Scientist: The target is a peptidyl-prolyl cis-trans isomerase from Pseudomonadota.

Target sequence: MQTIQSDAVVSFYYTLKNEQGEELESNQGHTPMAYLHGHNNMIPGLEAAMEGHAVGDEFTVTLSPEEGYGVREEGLEMKVPVKHLQGLPQGAKTWKPGMIALVETDQGRRHVTVVKMGRFMITVDTNHPLAGQTLSYDIKIEDIRAASDDEIAHGHAHGVGGHHHD

Starting binder: MFLDLFDYFPPLFPYSPKDDEYYEKVKKLVREFPIKSEETLLEIKLALRQFLINGGEGFEELLEEVKEILENQ

In silico complex, binder last:
């Protein structure tokens, strides 16, 4: 039985969850994600957890906040006018604590978390919404193949979904 | 429904500053087409992630894939 070792091209499905178990993203039902193992194409914690698994294996990898979207930083709250917040959910008439809003900045739109409501100003937290969270990946190994000489030389898998096209 | 392609990348692969250039080019293309569903947005995100994990090779193929996703939504 072939297992994941250096110079394998691994195709896999994932479901990313927050620490409450809520799904954030999944490629289930879509093309599997593929990478060249042993060449730093995945974050270290995830790549290490893939080692030694076989096709059809299912397992969970937990990432600390440092491995994820970072630790939360203090002092990143700010007050913004209510009218400058975008992305009010359909059917909602007002912002409430915990909602994610968009604020336009010079570098594009930035997600912020509503912390406290005022009449004309809202206190928002400008940390990444997932900063400070422990994340989990539920992984299923779909395929394992030996990398070609070209893939090894380049340090990356070629093709879509891990299929090599000549 | 407007979905922001720039919500976040999952912590799947190491960040490279060069990735920002590819990201901005895909963002610019997507702004020329209205995205009609979360499914379409997800397909575009997955295509971009695969391109980046492949070392950012085959950008023209990525753009053709993104256009196809948008045209078939």

Colleague: All structures and binding changes here are computed rather than measured.

Scientist: Is the P10L, G55N variant predicted to bind less or more avidly than the starting design?

Colleague: About equally, so the start remains the incumbent. Both loop positions originally just graze the target. L10 adds a backbone hydrogen bond to target Y69 and N55 meets target H156, but binder P11 and P14 lose packing, perhaps offsetting that.

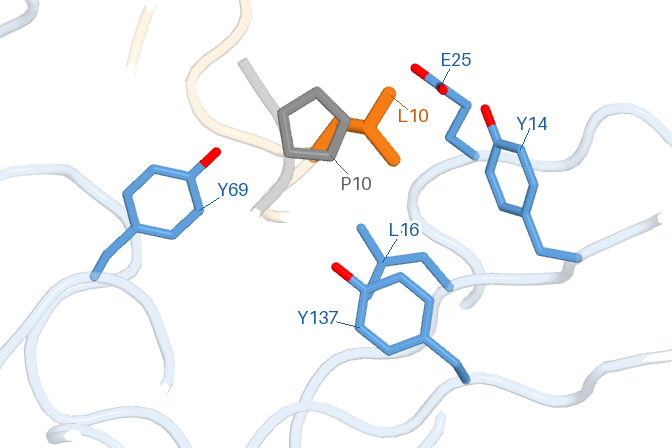
P10L near target L16, E25, Y69 and Y137, with the old side chain gray, the new orange and target residues blue. Here and below, any dashes link polar atoms that lie close in one sampled model; the description keeps to bonds found in a majority of the models.

Scientist: Briefly: Y8R, L12Y, L42R and predicted binding?

Colleague: They impair it. In the binder's loop, R8 loses tyrosine's packing against target H128, while Y12 trades leucine's contacts with target F12, Y14 and M42 for a hydrogen bond to E25. On helix 2, R42 keeps target H30 but loses E25. Polar groups may be poor substitutes for that packing.

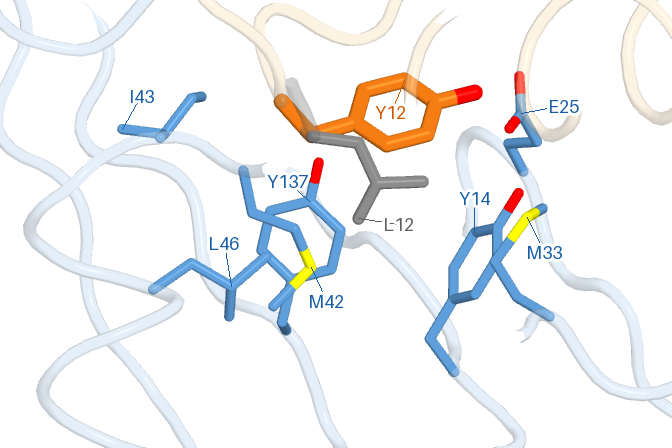
L12Y near target Y14, E25, I43 and Y137.

Scientist: Do F6L and P10S improve modelled binding, or are they a liability?

Colleague: They improve it, giving a new incumbent. Loop position 6 has no steady contact either way. The pose shifts, S10 forms a backbone hydrogen bond to target Y69, and binder F9 and E24 reach target L130 and R109. Removing proline may free the loop, but L10 made the same bond without a net gain, and neither swap is isolated.

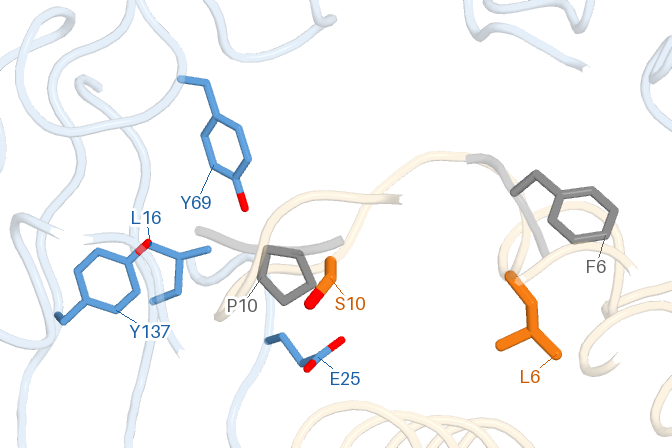
P10S and F6L, with target L16, E25, Y69 and Y137.

Scientist: Should I expect L42Y and E43Q to leave binding intact, or change it?

Colleague: Expect a change for the worse. Both helix 2 positions lie against target H30. Tyrosine keeps that contact without adding another, while glutamine nearly loses it, which may explain the decline.

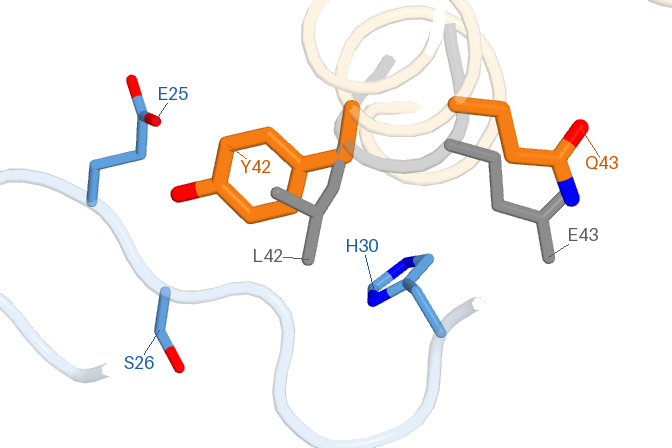
L42Y and E43Q near target E25, S26 and H30.

Scientist: Would D4W, L12M and P17F bind less or more avidly than the incumbent?

Colleague: Far less avidly, by prediction. Loop residue W4 gains packing on target L102 and R109, while F17 on helix 1 loses proline's glancing contact. M12 exchanges target F12 and M33 for M42 and Y137, taking over binder P11's backbone bond to Y137. These contacts don't readily explain so large a drop.

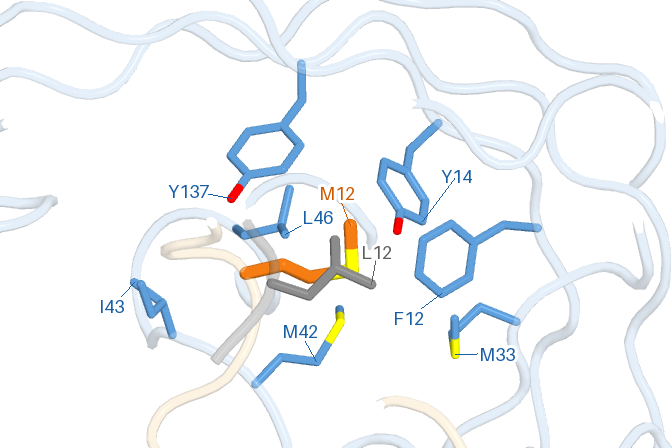
L12M among target F12, Y14, M42 and Y137.

Scientist: What do L12Y, R49K and E61V do to computed binding?

Colleague: They impair it severely. The pose shifts, Y12 leaves leucine's site for target I43 and P44, and the backbone bonds at binder positions 10 to 12 vanish. On helix 2, K49 retains the salt bridge to target E25, and position 61 on helix 3 stays out of contact, so I suspect the tyrosine.

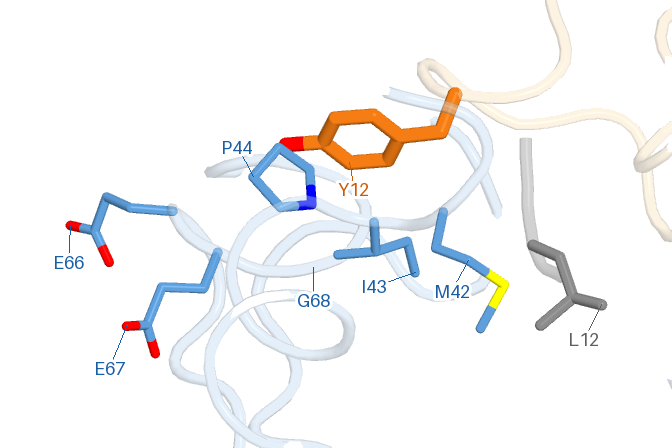
L12Y near target M42, I43 and P44, with the old binder laid onto the new pose.

Scientist: Are L12F and L46V a help or a liability?

Colleague: A large predicted liability. Phenylalanine keeps leucine's contacts and adds target L46 and Y137. On the binder's helix 2, however, the shorter V46 gives up packing against target N27 and H30. Either that loss or crowding at position 12 could be responsible.

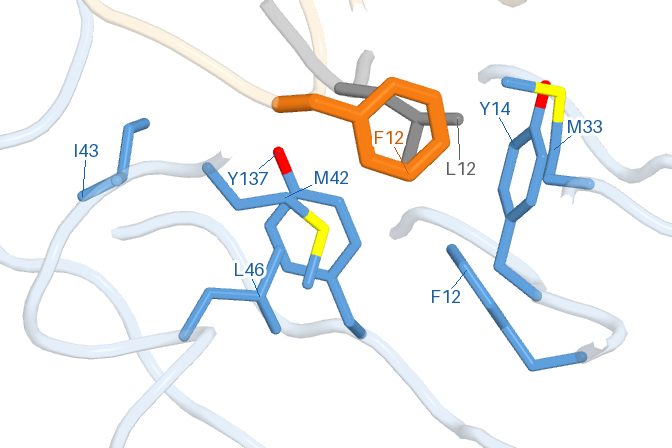
L12F among target F12, Y14, M33, L46 and Y137.

Scientist: Should D4N and I53M leave binding intact?

Colleague: Yes, the prediction is about the same, and the incumbent stays. N4 picks up target P89. On helix 2, M53 loses target N41 but keeps M33, Y35 and M42, a largely hydrophobic patch that seems to accept either side chain.

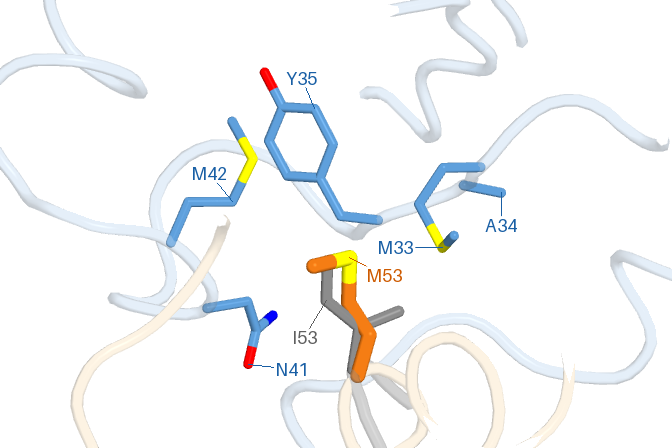
I53M beside target M33, Y35, N41 and M42.

Scientist: How avidly should the F9A, E43K, R49E variant bind?

Colleague: Far less avidly in the model, which finds no reliable placement. Alanine removes the loop's ring that rested on target H128 and L130. The other swaps reverse charges beside target H30 and E25, plausibly turning the E25 salt bridge into repulsion.

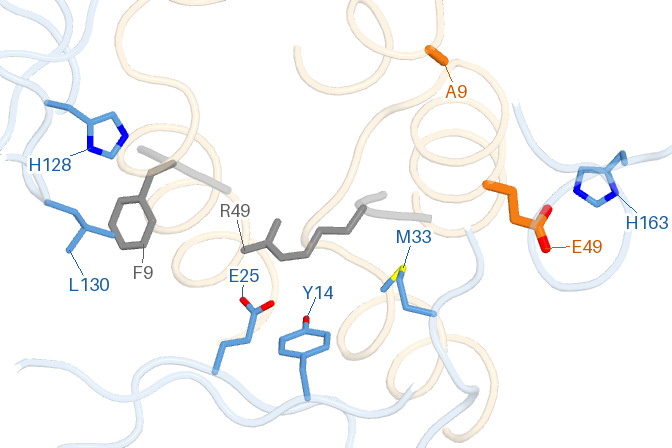
F9A and R49E laid onto the earlier pose, near target E25, M33, H128 and L130.

Scientist: Briefly: M1S, E24Y, E57D and binding?

Colleague: Little predicted effect, so none is kept. On helix 1, Y24 replaces a salt bridge to target R109 with packing on L102 and R109, possibly an even trade. Loop positions 1 and 57 make at most glancing contact, before and after.

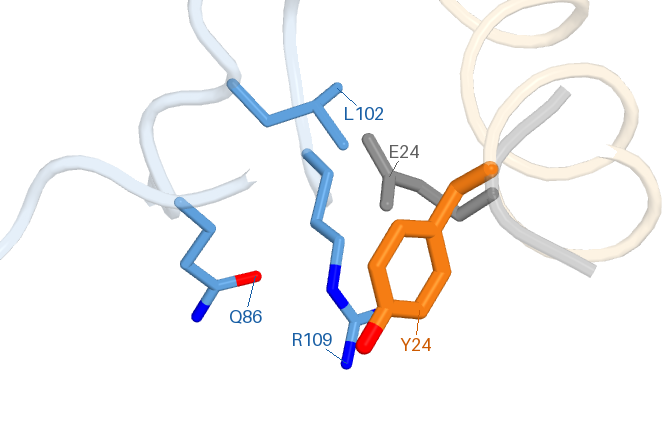
E24Y near target Q86, L102 and R109, with the old binder laid onto the new pose.

Scientist: Do L12Y, N54L and E61N help binding or hurt it?

Colleague: They are predicted to hurt it badly, leaving the pose uncertain. Binder N54, on helix 2, only skims the target in the incumbent, and E61 has no steady contact. Tyrosine at 12 again accompanies a loss, suggesting it fits leucine's hydrophobic site poorly, though it never appears alone.

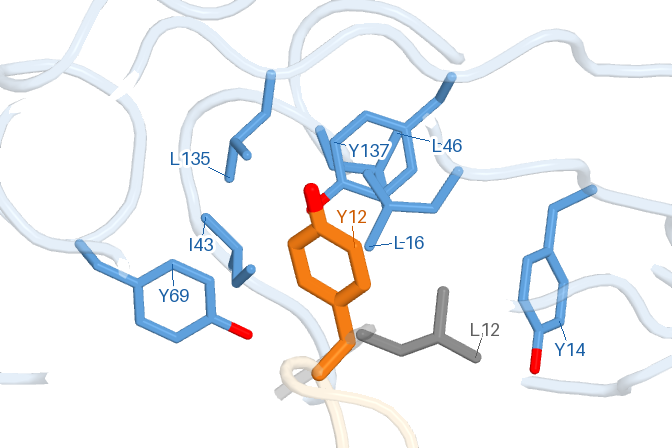
L12Y laid onto the earlier pose, near target Y14, I43, Y69 and Y137.

Scientist: Should I expect Q50N and E57K to change binding?

Colleague: Expect it to become much worse. On helix 2, the shorter N50 keeps glutamine's contact with target M33 and hydrogen bond to the A34 backbone, but loses packing on A34. K57 reverses a charge near target H154 and H158. Such small contact changes leave the size of the loss unexplained.

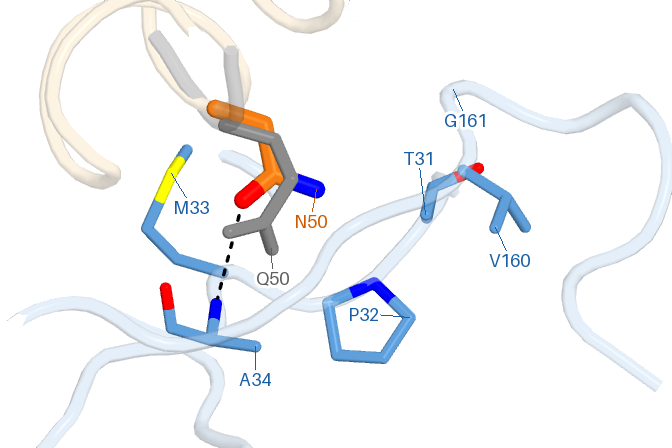
Q50N near target P32, M33 and A34.

Scientist: Would D7N, F13Y and L46W bind less or more avidly?

Colleague: Far less avidly, the model predicts, with no dependable pose. Loop residues D7 and F13 only brush the target, whereas binder L46 rests on target N27 and H30. Tryptophan may be too bulky there, just as valine may be too small.

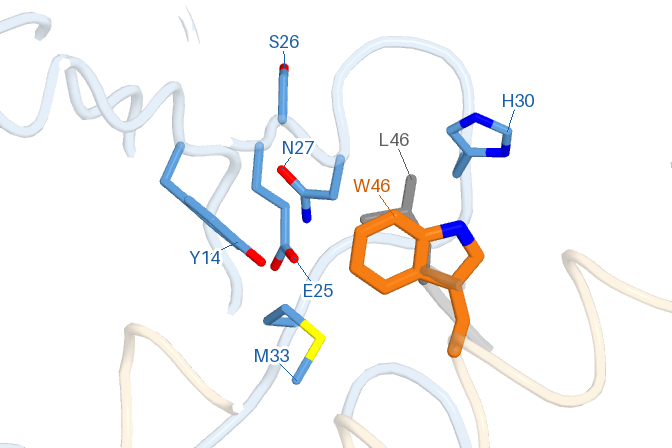
L46W near target E25, N27, H30 and M33.

Scientist: And the predicted effect of R49N with G55Y?

Colleague: Binding is greatly impaired, and no convincing complex emerges. Asparagine lacks the charge and reach that let arginine pair with target E25 and lie against M33. Replacing glycine near target H156 could also strain the binder's loop.

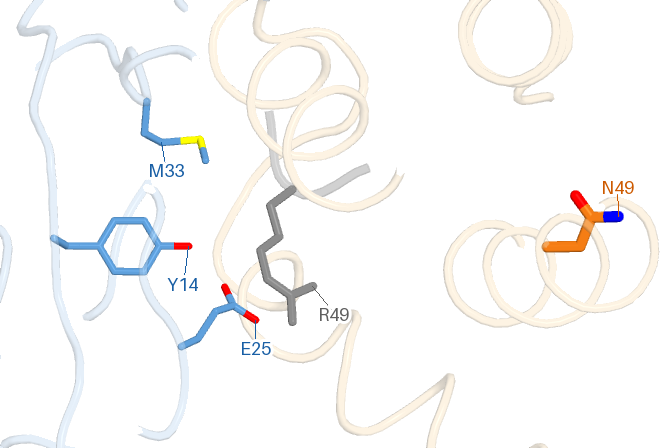
R49N laid onto the earlier pose, near target Y14, E25 and M33.

Scientist: Do F13L, D20I and E65K improve binding, or are they a liability?

Colleague: They improve predicted binding, and this variant becomes the incumbent. On helix 1, I20 gives up aspartate's salt bridge to target R109 but packs against L102, R109 and R110, probably using the arginines' nonpolar stems. L13 gains a backbone hydrogen bond to target Y69, while position 65 on helix 3 has no steady contact either way. The credit can't be divided.

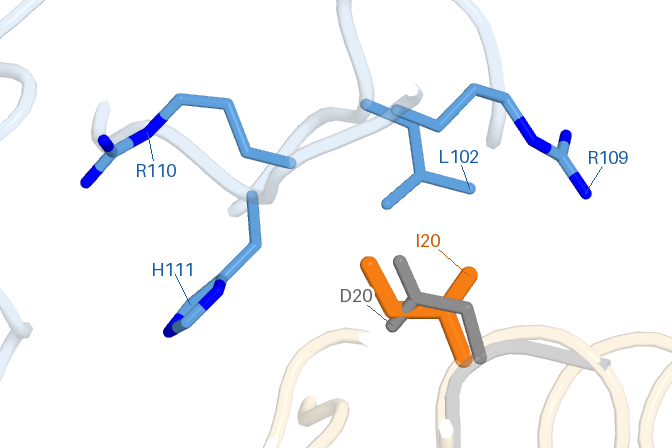
D20I near target L102, R109, R110 and H111, with the old binder laid onto the new pose.

Scientist: Should F2L, Y8K and P14K leave binding intact, or change it?

Colleague: The prediction is a large change for the worse. In the binder's loop, L2 loses phenylalanine's contact with target P89, K8 surrenders tyrosine's packing on target I100, L102 and H111, and position 14 moves from target I43 to P44. Losing both aromatic rings is a plausible cause.

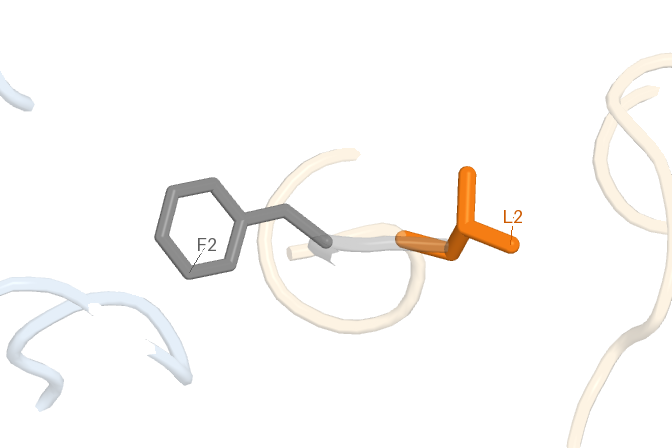
F2L, with the old binder laid onto the new pose and no target residue close enough to draw.

Scientist: Which design is best overall?

Colleague: The one carrying F6L, P10S, F13L, D20I and E65K. It is predicted to bind far better than the start, with a confidently modelled interface.

Final binder: MFLDLLDYFSPLLPYSPKDIEYYEKVKKLVREFPIKSEETLLEIKLALRQFLINGGEGFEELLEKVKEILENQ

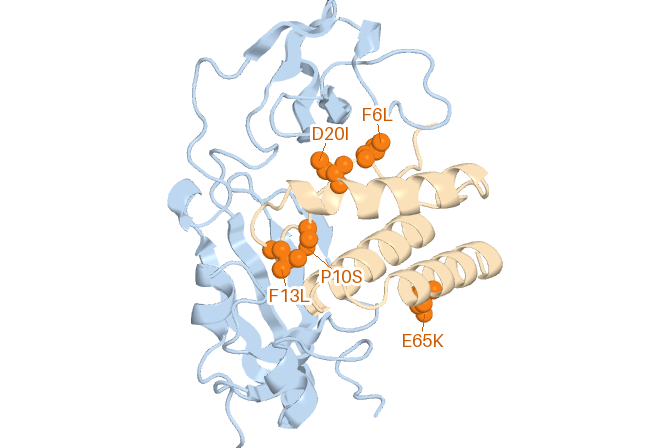
The final complex, with the target pale blue, the binder pale orange and side chains that differ from the start as orange spheres.

Scientist: So what does this target want from a binder?

Colleague: With the caveat that every swap came in company, the predictions favor a loop whose backbone hydrogen-bonds to target I43, Y69 and Y137. Its L12 sits against target Y14, M33 and Y137, with aromatic residues at binder positions 8 and 9 covering target I100, L102, H111, H128 and L130. On helix 1, hydrophobic I20 appears to suit target L102, R109 and R110.

On helix 2, they favor L42, E43 and L46 around target H30, a long positive side chain at 49 for target E25, glutamine at 50 for the target's A34 backbone, and isoleucine or methionine at 53. They argue against aromatic residues at binder position 12, resizing 46, shortening 50, or removing the rings at 8 and 9 or the positive charge at 49.